# Substitutions in a minibinder against molybdopterin synthase

The target was the catalytic subunit of molybdopterin synthase from Halorhodospira halochloris.

Target sequence: MSNIQAFTTTEPIQVDRAVSFVTSSSYGATNLFTGTVRNSHNNRQVEGITYDGHRVLADKTLQSIAAEAHDKWPEISIYLSHFIGRLGVGEISVIIAIGSPHREPSFAACRFIIEQLKMRAPIWKQEHYVDGSSDWLPGHSLNK

Starting binder sequence: EEEEEEEESEEEESKKVKEIAIYYMTKFIRYYKAKGDEEMAEKFAKRLAKKLYQFLNDEDKEELEKIMKELLKQ

Backbone model:
Amino acid sequence: MSNIQAFTTTEPIQVDRAVSFVTSSSYGATNLFTGTVRNSHNNRQVEGITYDGHRVLADKTLQSIAAEAHDKWPEISIYLSHFIGRLGVGEISVIIAIGSPHREPSFAACRFIIEQLKMRAPIWKQEHYVDGSSDWLPGHSLNK
Amino acid sequence: EEEEEEEESEEEESKKVKEIAIYYMTKFIRYYKAKGDEEMAEKFAKRLAKKLYQFLNDEDKEELEKIMKELLKQ
Repeated sequence: MSNIQAFTTTEPIQVDRAVSFVTSSSYGATNLFTGTVRNSHNNRQVEGITYDGHRVLADKTLQSIAAEAHDKWPEISIYLSHFIGRLGVGEISVIIAIGSPHREPSFAACRFIIEQLKMRAPIWKQEHYVDGSSDWLPGHSLNK
Repeated sequence: EEEEEEEESEEEESKKVKEIAIYYMTKFIRYYKAKGDEEMAEKFAKRLAKKLYQFLNDEDKEELEKIMKELLKQ
């Protein structure tokens, strides 16, 4: 039985699939984080975001992060996926689902994974604005 | 013989990652320079390189850093 799924996808992220993967009769906690495309950033109206990255390298990075989390909290299950491609407002860019016997590891692992993703994942985003302009953002540090 | 094939595969994988890094580095350095933001071009290029170091051998890391400096100079 695999406790980890970590991958990039060009298909819409399915929350119910993530929750089902980390659900178990031996678990008392499920923690879910989703990142979604917001309609504004720095007082600009956003209409969409393009996520770009080399799928194989991004997959390896996600898998490494998930494996590290599992090493730190061995009793958890992890479903981690990041979208590659163009998303509109409200669509899900990233999902982290953690199943755990108890709630404390689920919070700690979720925090660890999202912070490591922001630092390490070779996935870049381009914000598209309603006025037709766009900006590529520099990753976890979106400001200069 | 089998170990030699694995080493050649790892060297080839590192070389391919270096080429991918050069592609993205060139793309984003050109993007930020076109916007007149030399500081962001350098900042972005350095962060991109660091994200990919985990996939590069030491030789390719050094070469990527040299190429990055050349791209930043134009």

All structures and outcomes here were predicted by computation, and none was checked by experiment.

Trial 1. The starting binder received M40→T and F55→T in its second helix. M40 had rested against target P138, and F55 against target L57 and K60. With these substitutions in place, the binder was predicted to underperform the starting design. T40 only grazed target P138, and T55 had no lasting partner. Threonine was probably too small to replace one or both hydrophobic side chains. The starting sequence remained the working design.

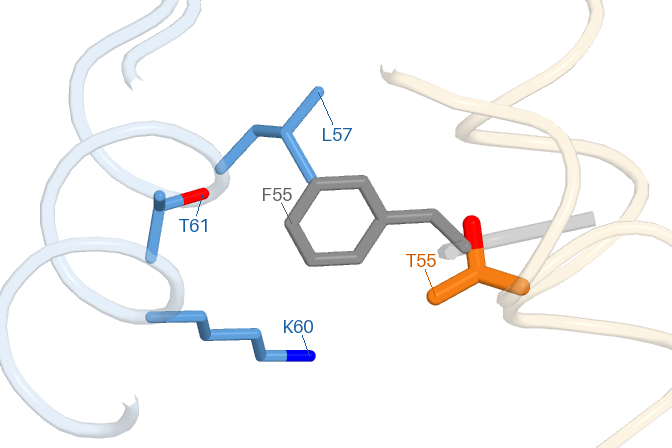
Binder F55→T beside target L57, K60 and T61, with the old side chain in gray, the new one in orange and target residues in blue. Here and below, any dashes link polar atoms that lie close in one sampled model; the text counts only contacts that most of the models share.

Trial 2. L48→E put a charge in the binder's second helix, where leucine had touched target W124. The variant was a worse predicted binder than the working design. It adopted a different pose, with E48 hydrogen bonding to target S141 and the backbone of target L142. In this sequence, the carboxylate may have found polar partners at the expense of the overall fit.

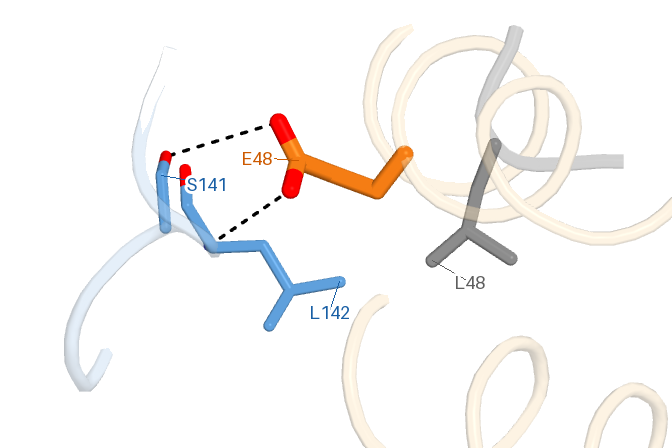
Binder L48→E near target S141 and L142, with the old binder laid onto the new pose.

Trial 3. Y32→W enlarged a first-helix residue that had hydrogen bonded to the backbone of target W136. Once this substitution was introduced, predicted binding improved. W32 kept the backbone bond and also lay against target D135 and W136, while binder Y31 rearranged its contacts alongside. The broader indole ring probably added packing without giving up a hydrogen bond donor. This variant became the working design.

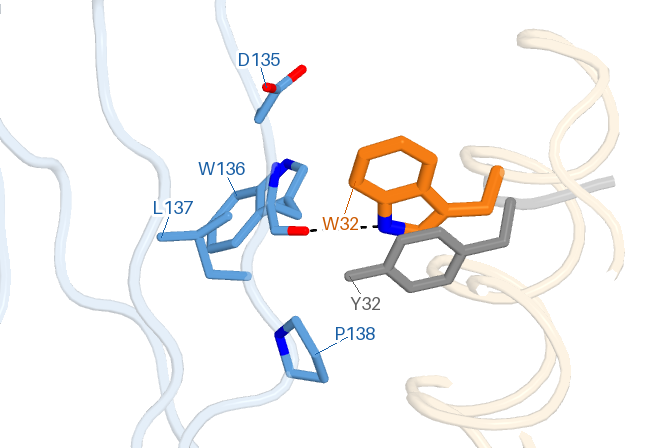
Binder Y32→W with target D135, W136, L137 and P138.

Trial 4. F28→I replaced a first-helix ring that had touched target W124 and W136. With isoleucine, computed binding came out far weaker than for the working design. I28 reached only target W136, and binder K27 lost its salt bridge to target D52. The shorter, branched side chain apparently could not span the tryptophans as phenylalanine had.

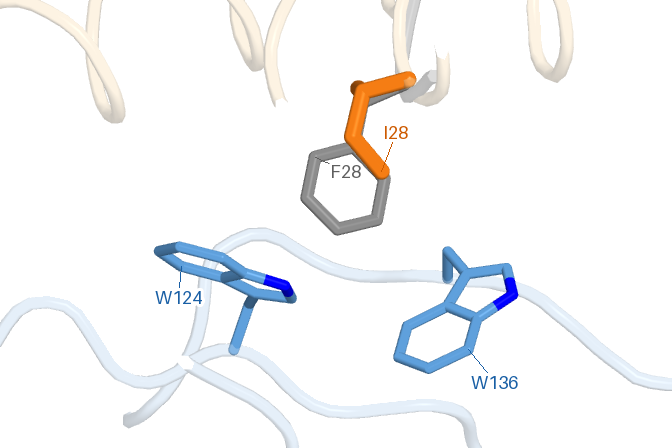
Binder F28→I with target W124 and W136.

Trial 5. K27→V and Y31→L were made together in the first helix. K27 had paired with target D52 and touched target W136, while Y31 had lain against target D135 and W136 and bonded to the backbone of target S134. This form performed worse than the working design in the prediction. V27 made no lasting contact, and L31 only brushed target W136. Lost reach and polar bonding were plausible causes, though the effects of the substitutions could not be separated.

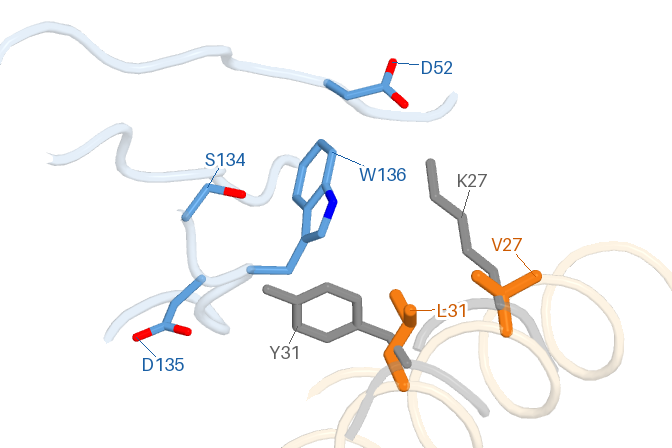
Binder Y31→L and K27→V with target D52, S134, D135 and W136.

Trial 6. Y31→Q was combined with K51→D. Y31 had contacted target S134, D135 and W136; K51, in the second helix, had lain along target R120 and A121 and bonded to the latter's backbone. With both in place, the modelled binder fell far short of the working design. Q31 scarcely reached target W136, while D51 met target P122 and hydrogen bonded to target W124. That bond apparently could not offset the loss of the ring, the long lysine, or both.

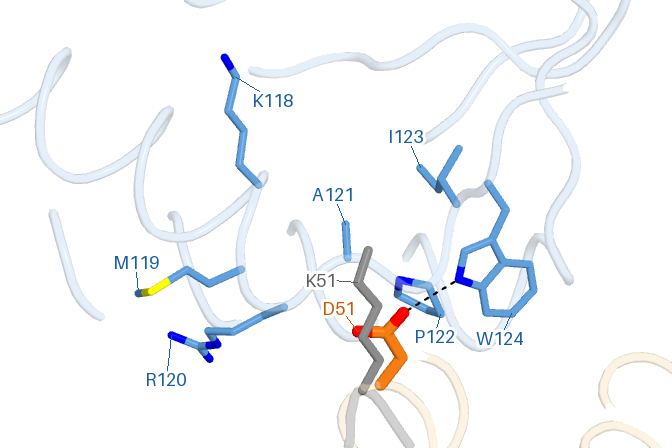
Binder K51→D beside the target stretch from K118 to W124.

Trial 7. E13→A and K35→S changed widely separated first-helix residues. E13 had formed a salt bridge with target K60, and K35 had paired with target D135 and bonded to the backbone of target S134. The variant was predicted to be a worse binder than the working design. Neither new residue engaged the target, and binder W32 lost its packing against target D135 and W136. Removing the lysine may have loosened that end of the interface, although it was not tested alone.

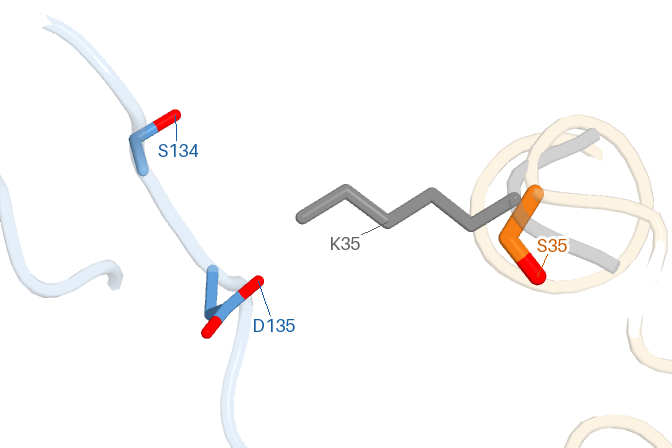
Binder K35→S with target S134 and D135.

Trial 8. F28→I was paired with K51→W. F28 had spanned target W124 and W136, and K51 had contacted target R120 and A121. When both were introduced, predicted binding weakened greatly. The binder could not be placed reliably, so no contacts could explain the result. F28→I had been very costly alone, which left the tryptophan's effect unknown.

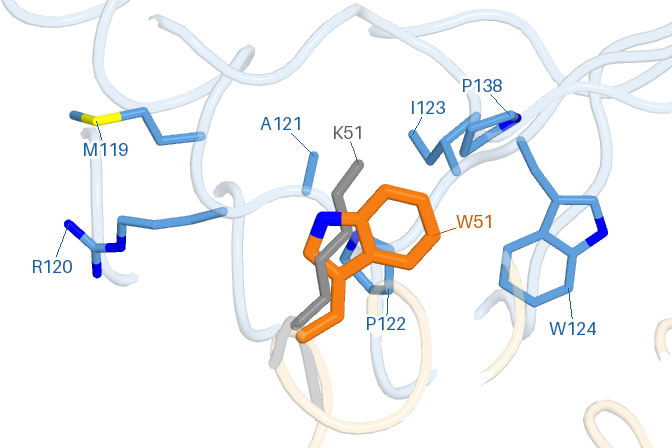
Binder K51→W near target M119 through W124 and P138.

Trial 9. Y24→N and F28→M replaced rings one turn apart in the first helix. Y24 had touched target G53 and W124 and bonded to the backbone of target H54, while F28 had met target W124 and W136. With this pair, computed binding came out far weaker than for the working design. No dependable pose emerged. Loss of aromatic cover over target W124 was a reasonable but unconfirmed explanation.

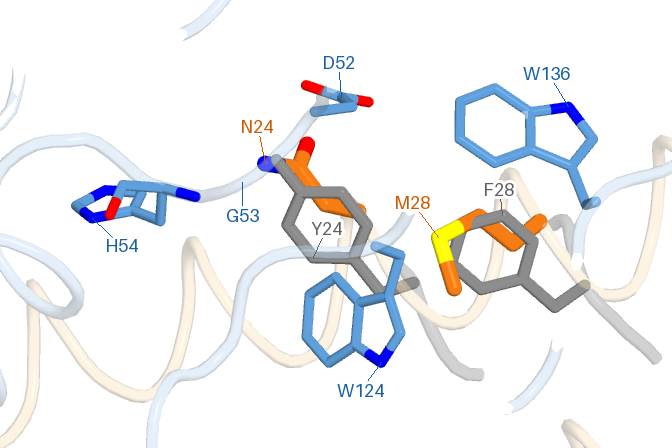
Binder Y24→N and F28→M, laid onto the earlier design's pose, with target D52, G53, H54, W124 and W136.

Trial 10. R47→N shortened a second-helix residue that had touched target S141 and bonded to its backbone. In the prediction, this form performed on a par with the working design. N47 hydrogen bonded to target W124 and the backbone of target P138, so new polar contacts seemed to compensate for the old ones. The substitution was not carried forward.

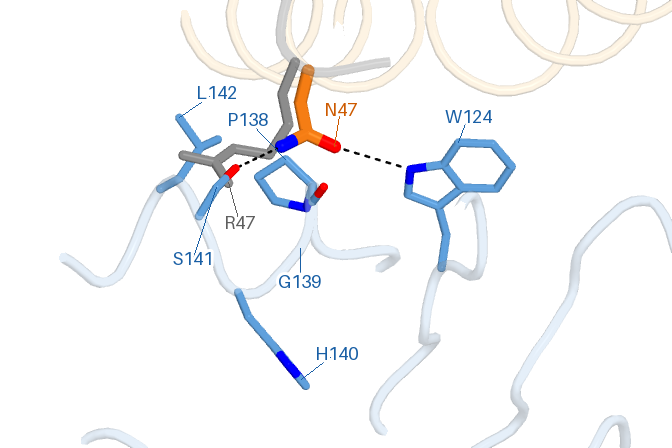
Binder R47→N with target W124 and P138 through L142.

Trial 11. F44→W enlarged a second-helix ring nestled among target W124, W136, L137 and P138. With tryptophan in place, the binder was predicted to underperform the working design by a wide margin. W44 kept those partners except W136, while binder K27 left target W136 and binder K43 left target P138. The latter losses had been tolerated in trial 10, so the contacts explained little. The larger ring may simply have fitted poorly.

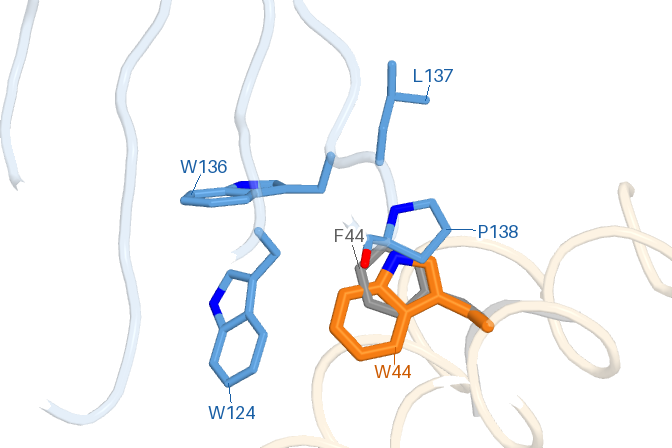
Binder F44→W with target W124, W136, L137 and P138.

Trial 12. E13→I was combined with L48→E. E13 had paired with target K60, and L48 had touched target W124. The variant was predicted to be about as good a binder as the working design, which was retained. I13 had no regular partner, but E48 hydrogen bonded to target W124 and lay against it and target P138. The contrast with trial 2 suggested that this glutamate's effect depended on the surrounding sequence and pose.

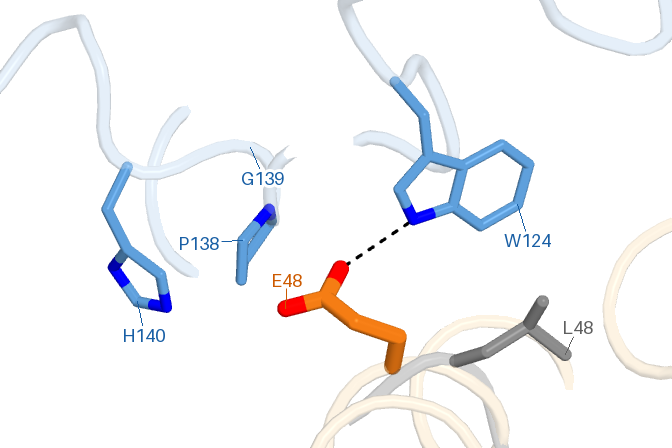
Binder L48→E with target W124, P138, G139 and H140.

Trial 13. I20→V and K51→G trimmed a residue in each helix. I20 had touched target H54 and L57, and K51 target R120 and A121. When both were introduced, predicted binding weakened relative to the working design. V20 kept its partners, whereas G51 only skimmed target R120 and P122. The missing lysine side chain, perhaps with glycine's tendency to loosen helices, was the likelier cause, though it was not isolated.

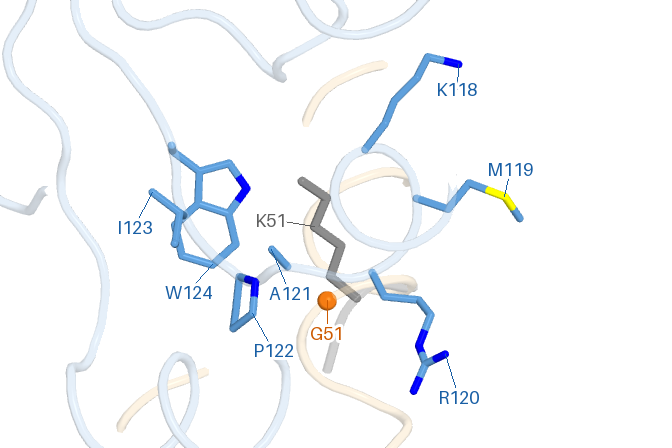
Binder K51→G beside the target stretch from K118 to W124.

Trial 14. F44→Y and F55→P altered the second helix. F44 had sat among target W124, W136, L137 and P138, and F55 against target L57 and K60. With these substitutions, modelled binding came out far weaker than for the working design. Y44 bonded to the backbone of target L137 but left target W136. P55 hardly reached target L57, and binder V17 and I20 lost hold of it. Proline may have distorted the helix, and the added hydroxyl may also have fitted poorly.

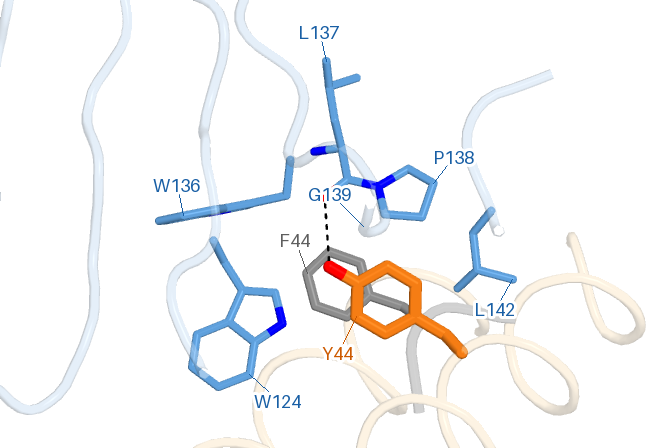
Binder F44→Y with target W124, W136 through G139, and L142.

Trial 15. F44→V put a small, branched side chain where the ring had met target W124, W136, L137 and P138. This form performed far worse than the working design in the prediction. V44 reached only target P138, and binder W32 lost its packing against target W136. Valine probably left the site underfilled. Taken with trial 11, this suggested a narrow tolerance for size and shape.

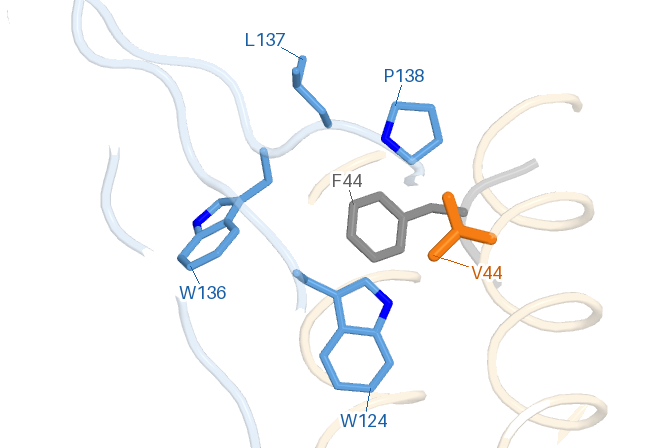
Binder F44→V with target W124, W136, L137 and P138.

Trial 16. V17→A was paired with L48→E. V17, in the first helix, had touched target L57, and L48 target W124. With both in place, the binder was predicted to outbind the working design. A17 only grazed target L57, while E48 hydrogen bonded to target W124 and lay against it and target P138. Binder Y24 regained a hydrogen bond to target D52 and binder M25 reached target W124, although binder E13 lost its salt bridge. Alanine may have let the helices settle more favorably around target W124, but the gain could be credited only to the pair. This variant became the working design.

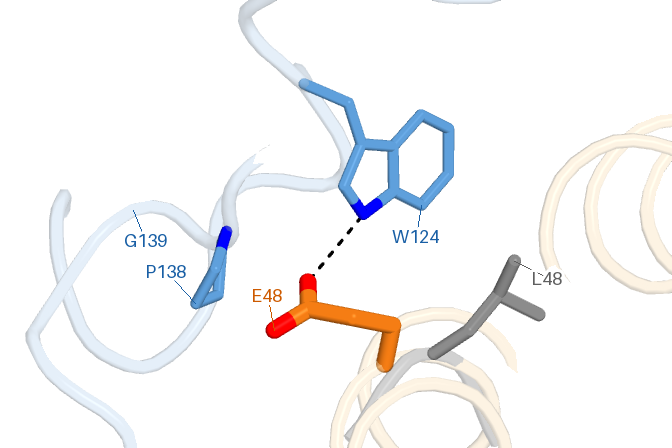
Binder L48→E with target W124, P138 and G139.

Trial 17. E4→D and K16→L changed first-helix residues that had made no persistent contact with the target. The variant was a worse predicted binder than the working design. D4 stayed clear of the target, L16 brushed target H54, and binder E13 recovered its salt bridge to target K60. These contacts did not explain the decline.

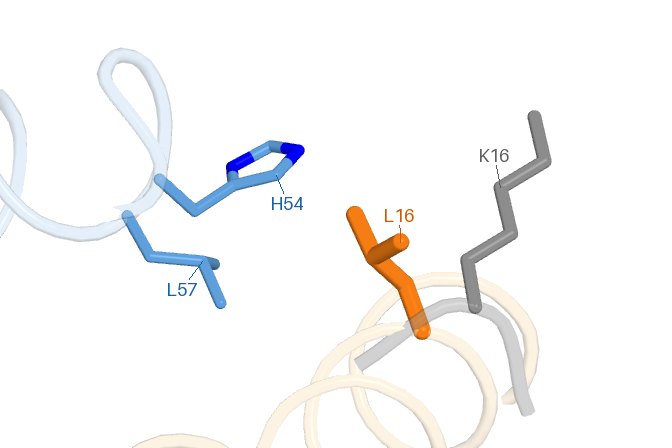
Binder K16→L with target H54 and L57.

The best design overall came from trial 16 and carried V17→A, Y32→W and L48→E. It was predicted to bind far better than the starting design, and its interface was modelled with confidence.

Final binder sequence: EEEEEEEESEEEESKKAKEIAIYYMTKFIRYWKAKGDEEMAEKFAKREAKKLYQFLNDEDKEELEKIMKELLKQ

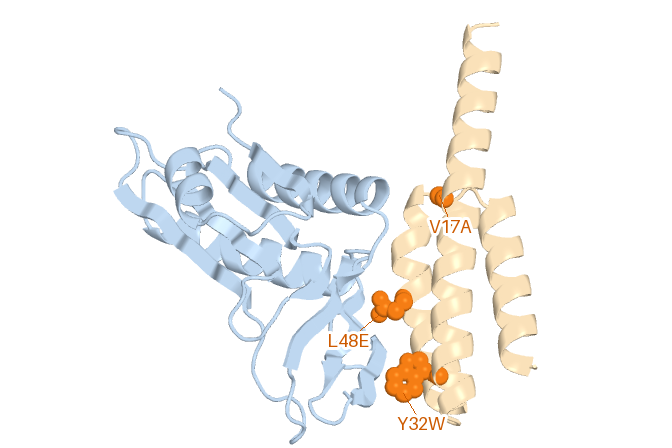
The final complex, with the target in pale blue, the binder in pale orange and the side chains changed from the start as orange spheres.

The predictions favored a binder that covered target W124 and W136 with well-fitted aromatic side chains: tyrosine at binder positions 24 and 31, phenylalanine at 28 and 44, and tryptophan at 32. Single substitutions supported the choices at 28, 32 and 44 most directly. Beside this core, binder I20 and F55 supplied hydrophobic contact with target L57. The favored design also kept long lysines, with binder K27 and K35 pairing with target D52 and D135, and binder K51 lying along target R120 and P122.

Glutamate at binder position 48 was favored only in context, alongside A17 and W32 and in a pose that let it bond to target W124. Binder position 47 tolerated asparagine, and the salt bridge from binder E13 appeared dispensable. The predictions disfavored enlarging or shrinking binder F44, replacing the interface rings with smaller nonaromatic side chains, and combinations that shortened the interface lysines.